The target is a DUF1059 domain-containing protein from Actinomycetota, and the sequence used here may be just one domain of it.

Target sequence: MKSMTCNQLGGACEQIFSGETFDELASQSQRHGKEMFGANDGPHMAAMGKMMELMNSGEMDSWMAARKAEFEAL

Starting binder, an 87-residue minibinder: SQYQEGAIAKIQFVIQMEPDEDEIKNAIEYLEDVLKEHPEDFSEEEKEVIRQSIEIIKKVDKGEMSLEEAIKKLKPLLEKLKILVNQ

Structure prediction before any mutation:
């Protein structure tokens, strides 16, 4: 059982996600991020904007790999 | 302003994030609400770009336009909006 925060996974808050695999945490974080974006939460809208820029620049895979490495080291 | 950035974010989300039916309606609602409640934050040119974006997104919501076709129309509008906001 390992834990990472919303902020560590590209969000804007300290909510904790826990699971056995990185994919479990990433899925929880993505769902939370979309929920906060739909609620028009300013900080989460800004965080989503930064993530969309990573997608546009082709950097998302590299960024995700770094987050997965952090997960594995926990 | 936060409302200009919010409008950009919602349109960009529709373009990039494969929105579901509820997310499409949410984008329409947000864009209409900021124009209604915060008109002073937008130039007339910005408002017109946002209105055109709303019309396209509504066509997706009604099933009158595919998301793929809408994305093609929304991309130049989003780029224009980004330029206008940064002036």
């Amino acid at each position: 059982m390992k834990s990472m925060t919303c902020n560590q996974l590209g969000g804007a808050c300290e909510q904790i996600f826990s699971g056995e695999t990185f994919d479990e945490l990433a899925s929880q974080s993505q769902r939370h991020g979309k929920e906060m974006f739909g609620a028009n939460d300013g900080p989460h809208m800004a965080a989503m904007g930064k993530m969309m820029e990573l997608m546009n620049s082709g950097e998302m895979d590299s960024w995700m790999a770094a987050r997965k490495a952090e997960f594995e080291a926990l | 302003s936060q409302y200009q950035e919010g409008a950009i974010a919602k349109i960009q989300f529709v373009i990039q994030m494969e929105p579901d039916e509820d997310e499409i309606k949410n984008a329409i609602e947000y864009l209409e609400d900021v124009l209604k409640e915060h008109p002073e934050d937008f130039s007339e040119e910005e408002k017109e770009v946002i209105r055109q974006s709303i019309e396209i997104i509504k066509k997706v919501d009604k099933g009158e336009m595919s998301l793929e076709e809408a994305i093609k129309k929304l991309k130049p509008l989003l780029e224009k909006l980004k330029i206008l906001v940064n002036q």

The site is mostly helical and rich in methionine. The target's Phe37, Met45, Met48, Met52 and Met55 offer nonpolar surface, accompanied by Gly38, the charged Lys34 and Glu53, and the polar Asn56 and Asn40, the latter in a loop.

Every effect described here rests on a computed assessment of a predicted interface, so neither structures nor outcomes are measured. Each candidate is compared with the parent, the best design up to that point.

## Candidate 1: Q16D

Q: What does Q16D, in the binder's first helix, do?

A: It leaves the ranking about the same and is not kept. The binder's Gln16 rests against the target's Met52 and hydrogen bonds to its backbone and to Asn56. The shorter aspartate loses only the backbone bond, which suggests that this bond is dispensable while the other contacts hold.

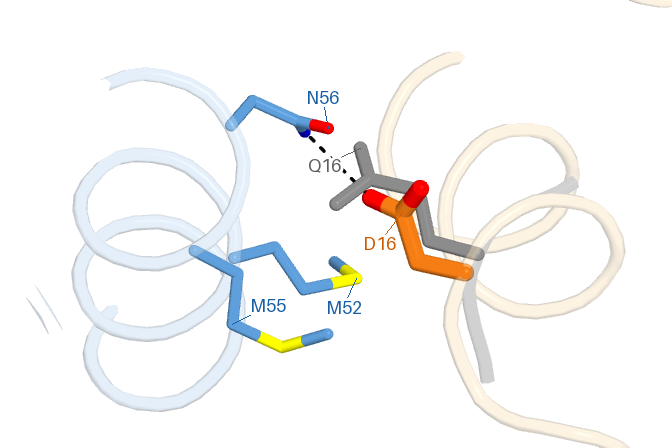
Q16D beside the target's Met52, Met55 and Asn56, with the old side chain in gray, the new one in orange and target residues in blue. Dashes in these pictures mark polar contacts in a single prediction; the text counts only contacts that most of the models share.

## Candidate 2: K10E

Q: How does reversing a charge in the first helix with K10E turn out?

A: It is a large predicted loss, so the parent stays. The binder's Lys10 lies against the target's Phe37 and Met45 and hydrogen bonds to Asn40 and the Phe37 backbone. Glutamate retains the packing but cannot donate those bonds, a likely reason for the drop. The binder's Asn26 also switches its hydrogen bond from the target's Gly38 backbone to Asn40.

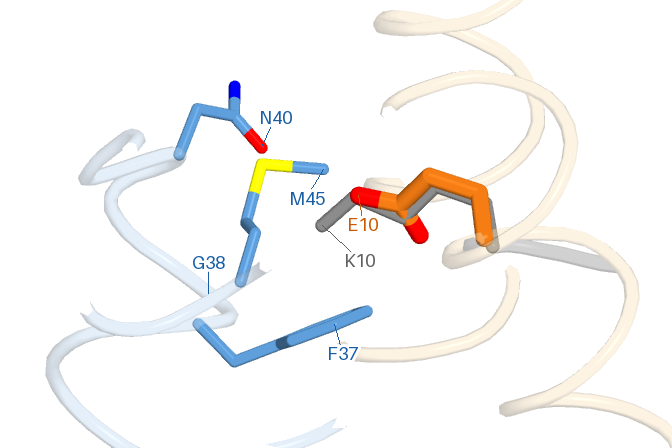
K10E with the target's Phe37, Gly38, Asn40 and Met45.

## Candidate 3: F13M

Q: What happens when F13M replaces a ring in the first helix with a flexible chain?

A: The substitution is computed to be roughly neutral and is not adopted. The binder's Phe13 touches the target's Lys34, Phe37 and Met48, whereas methionine reaches only Phe37. The binder's Asn26 also stops packing against the target's Gly38. The contacts do not explain why these losses are tolerated.

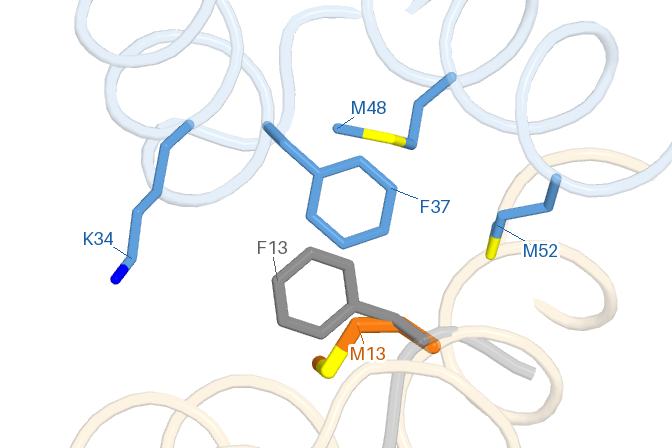
F13M among the target's Lys34, Phe37, Met48 and Met52.

## Candidate 4: Q12I

Q: How does Q12I, a polar-to-nonpolar substitution in the first helix, fare?

A: It ranks far lower and is dropped. Isoleucine preserves the contact of the binder's Gln12 with the target's Met52 and adds Glu53, but its neighbors change. The binder's Phe13 trades the target's Lys34 for Met52, and the binder's Gln16 loses its Met52 packing and its hydrogen bond to Asn56. A side chain branched close to the backbone may disturb the fit along this helix.

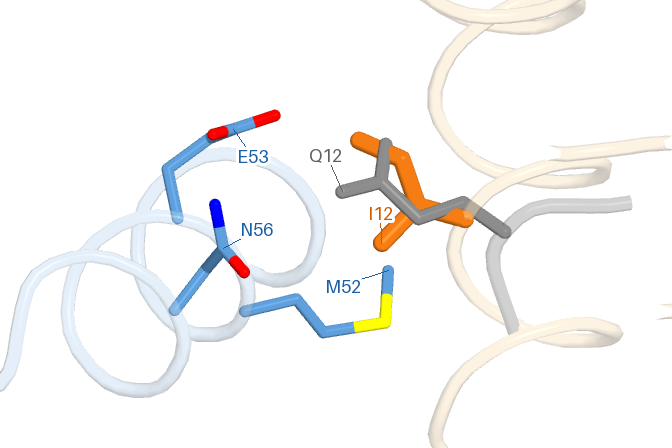
Q12I near the target's Met52, Glu53 and Asn56.

## Candidate 5: K10Y

Q: What follows from putting an aromatic side chain at binder position 10 with K10Y?

A: This is computed to be strongly unfavorable, and lysine stays. The binder can no longer be placed reliably on the target, so there are no new contacts to interpret. Plausibly, a rigid ring cannot reproduce lysine's bonds to the target's Asn40 and Phe37 backbone, even with a hydroxyl at its tip.

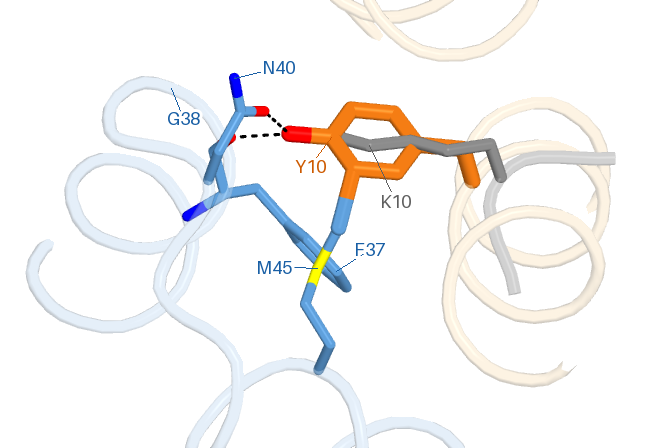
K10Y alongside the target's Phe37, Gly38, Asn40 and Met45.

## Candidate 6: K10F

Q: And K10F, the same ring without the hydroxyl?

A: Another large predicted loss results, leaving the parent unchanged. The modelled arrangement of the complex is again uncertain. Phenylalanine might seem suited to the target's Phe37 and Met45, but its side chain can supply none of lysine's hydrogen bonds.

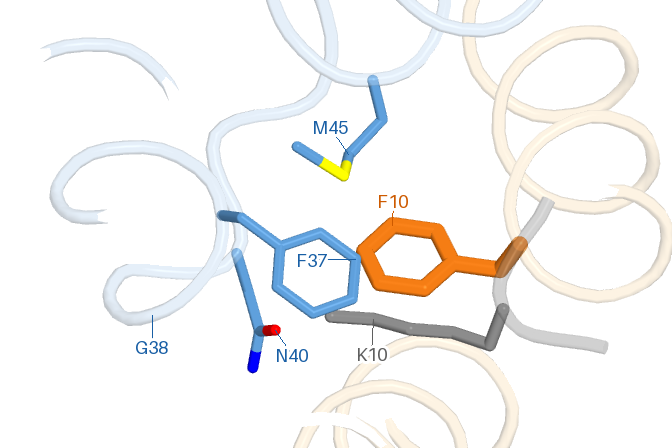
K10F shown with the target's Phe37, Gly38, Asn40 and Met45.

## Candidate 7: G6L

Q: What is the effect of adding a side chain early in the first helix with G6L?

A: The candidate ranks about level with the parent and is not carried forward. The binder's Gly6 only grazes the target's Met45, while leucine settles against it. The binder's Asn26 also gains a hydrogen bond to the target's Asn40. Added contacts alone evidently do not ensure a predicted gain.

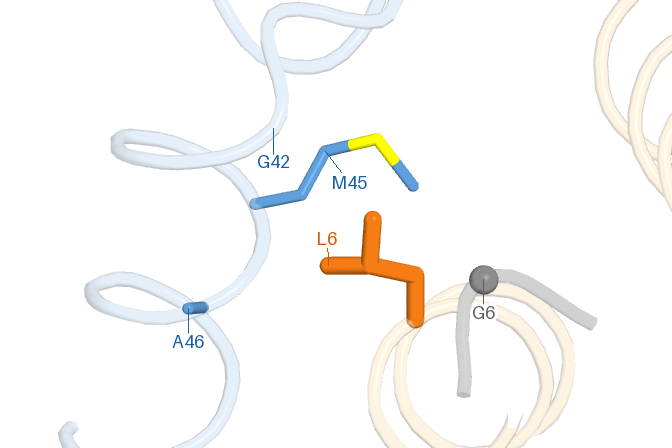
G6L next to the target's Gly42, Met45 and Ala46.

## Candidate 8: K10R

Q: How does K10R, which preserves the positive charge, compare with the parent?

A: It ranks much lower and is discarded. No trustworthy placement on the target emerges, so the cause can only be inferred. Arginine's broad, flat end may not fit where lysine's compact amine meets the target's Asn40 and Phe37 backbone. Charge alone appears insufficient here.

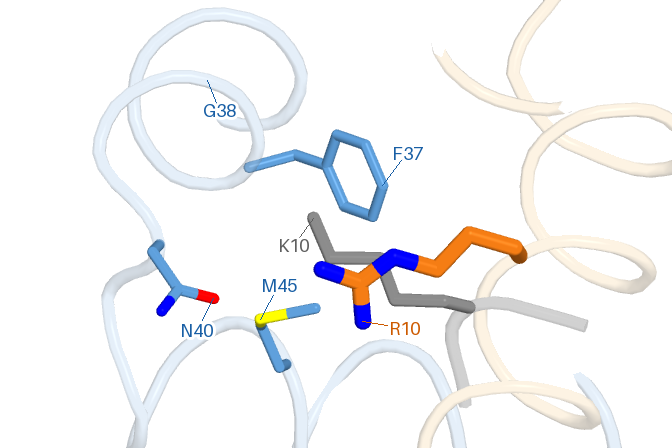
K10R and the target's Phe37, Gly38, Asn40 and Met45.

## Candidate 9: L31Q

Q: What comes of L31Q, in the binder's second helix?

A: It is a predicted gain, and this candidate becomes the parent. Neither leucine nor glutamine at this position makes lasting contact with the target. The binder's Asn26 gains a hydrogen bond to the target's Asn40, but that bond also appears with the neutral G6L. The effect may be indirect, perhaps through how the helices sit together, and the contacts do not settle it.

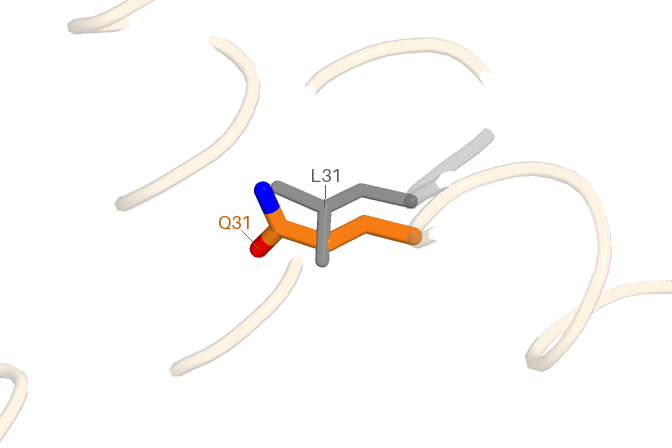
L31Q in close-up, with no target residue near enough to be drawn.

## Candidate 10: Q12V

Q: With L31Q in place, what does Q12V do?

A: It is computed to be unfavorable and is not kept. Valine touches the target's Met52 just as glutamine does, so the contacts offer no explanation. Like isoleucine, however, valine branches at its beta carbon, a shape that helices tend to accommodate poorly.

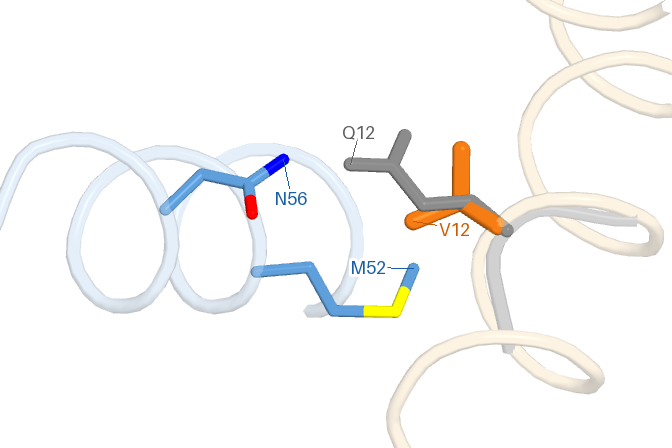
Q12V beside the target's Met52 and Asn56.

## Candidate 11: Q12L

Q: Where does Q12L, with its branch farther from the backbone, rank?

A: It comes out about even with the parent, which retains Gln12. Leucine maintains the packing against the target's Met52. Since it is also nonpolar, the losses with isoleucine and valine probably reflect their shape more than the removal of a polar group.

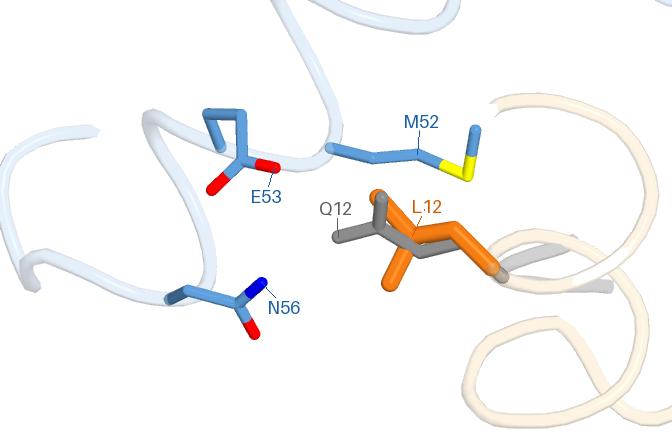
Q12L with the target's Met52, Glu53 and Asn56.

## Candidate 12: Y30M

Q: What is predicted for Y30M, in the second helix?

A: A large loss is predicted, so tyrosine stays. Both side chains lie against the target's Asn40 and Met45, but with methionine the binder's Ala9 loses contact with the target's Phe37. The broad, rigid ring may help hold the binder at an angle that seats the first helix.

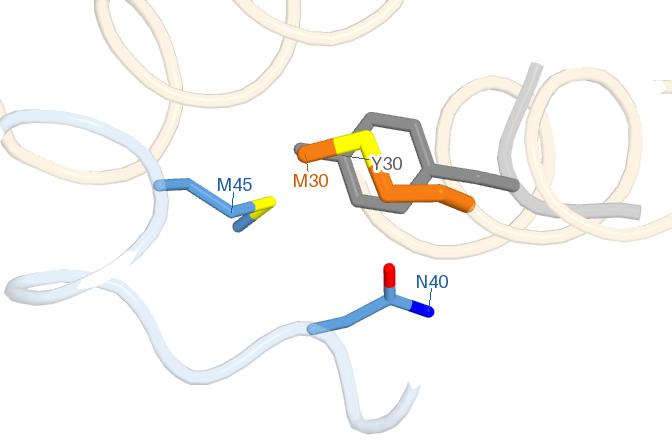
Y30M near the target's Asn40 and Met45.

## Candidate 13: F13I

Q: How does the design respond to F13I?

A: It ranks lower, and the substitution is set aside. In this parent, the binder's Phe13 contacts the target's Lys34, Phe37 and Met52, while isoleucine keeps only Phe37. Methionine is similarly limited without a penalty, though in the earlier parent, so isoleucine's stiffer, beta-branched shape may be the difference.

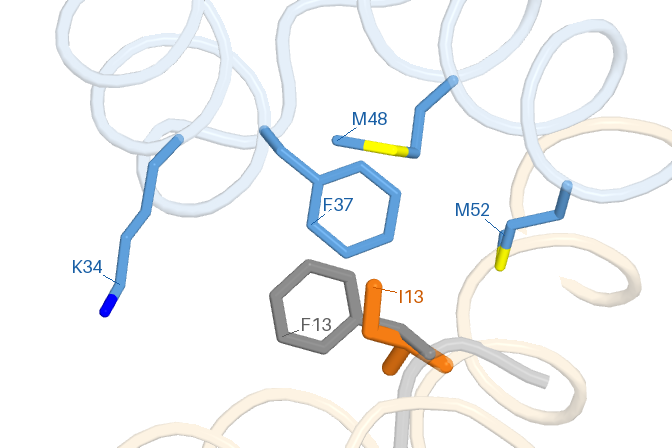
F13I with the target's Lys34, Phe37, Met48 and Met52.

## Candidate 14: Q12M

Q: What about Q12M, which puts an unbranched nonpolar chain at binder position 12?

A: There is essentially no predicted change, and the parent stands. Methionine keeps glutamine's contact with the target's Met52 and also reaches Glu53. Isoleucine touches the same residues yet ranks far below its own parent, which again points to shape near the backbone.

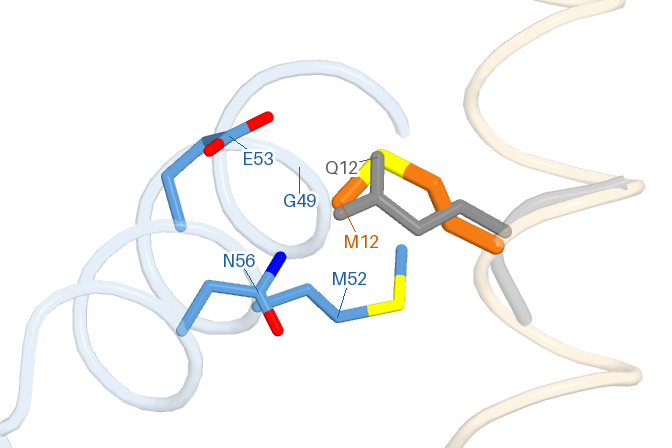
Q12M alongside the target's Gly49, Met52, Glu53 and Asn56.

## Candidate 15: E23D

Q: What happens when E23D shortens an acidic side chain in the second helix?

A: The substitution is computed to be favorable and joins L31Q in the parent. Aspartate preserves glutamate's salt bridge to the target's Lys34, and the binder's Asp20, in the nearby loop, now pairs with that lysine too. The shorter chain may let Lys34 sit where both acidic groups can reach it.

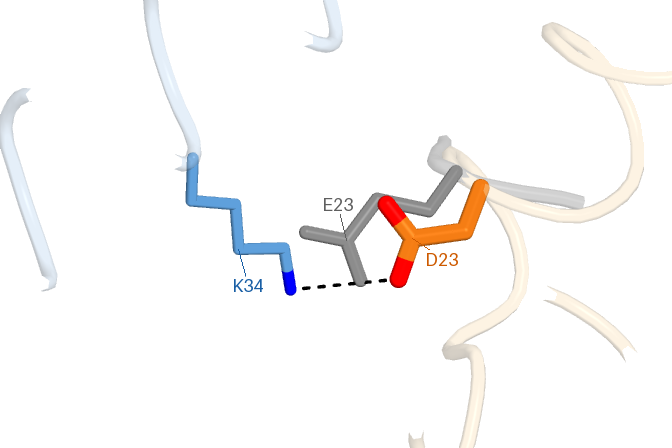
E23D beside the target's Lys34.

## Candidate 16: Y30N

Q: How does Y30N, exchanging the ring for a small amide, fare?

A: It ranks far lower and is not adopted. Asparagine still touches the target's Asn40 and adds hydrogen bonds to the Gly38 backbone and, through its own backbone, to Asn40, but it gives up tyrosine's contact with Met45. The binder's Ala9 also leaves the target's Phe37, and the binder's Lys10 and Gln12 lose their bonds to the target's Asn40 and Glu53, respectively. As with Y30M, removing the ring seems to unsettle the first helix.

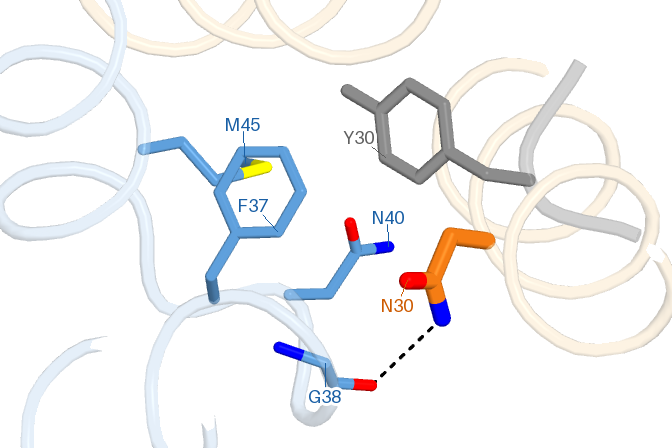
Y30N with the target's Phe37, Gly38, Asn40 and Met45.

## The resulting design

The best design overall is candidate 15, which carries L31Q/E23D and ranks far higher than the starting binder.

Final sequence: SQYQEGAIAKIQFVIQMEPDEDDIKNAIEYQEDVLKEHPEDFSEEEKEVIRQSIEIIKKVDKGEMSLEEAIKKLKPLLEKLKILVNQ

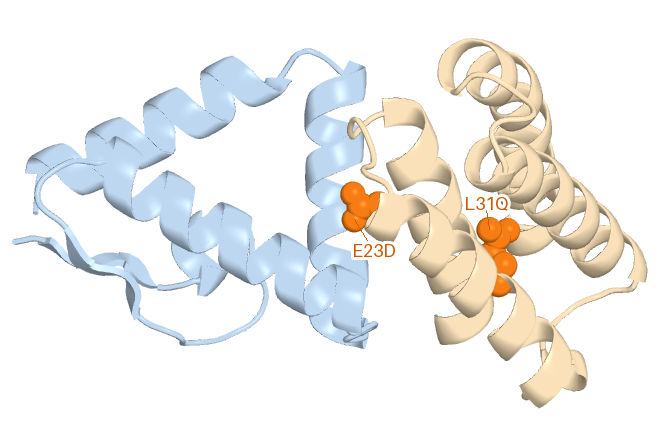
The final complex, with the target in pale blue, the binder in pale orange and the L31Q/E23D side chains as orange spheres.

## What this target wants from a binder

In the confidently predicted final interface, the binder's Ala9, Lys10 and Phe13 gather around the target's Phe37, while its Gln12, Gln16 and Met17 cover the target's Met52. The binder's Asn26 hydrogen bonds to the target's Gly38 backbone and Asn40, and its Lys82 forms a salt bridge with the target's Glu53.

The predictions most strongly favor keeping lysine at binder position 10 and tyrosine at 30, both facing the target's Asn40 and Met45. Every replacement tried at either position is a large predicted loss. They also favor aspartate at binder position 23, which shares the target's Lys34 with the binder's Asp20, and glutamine at 31, for reasons that remain unclear.

Other binder positions are more permissive: 12 accepts glutamine, leucine or methionine, 13 phenylalanine or methionine, 16 glutamine or aspartate, and 6 glycine or leucine. The predictions argue against beta-branched residues at 12 and 13, and against trading the Tyr30 ring for local hydrogen bonds at the expense of contacts along the first helix.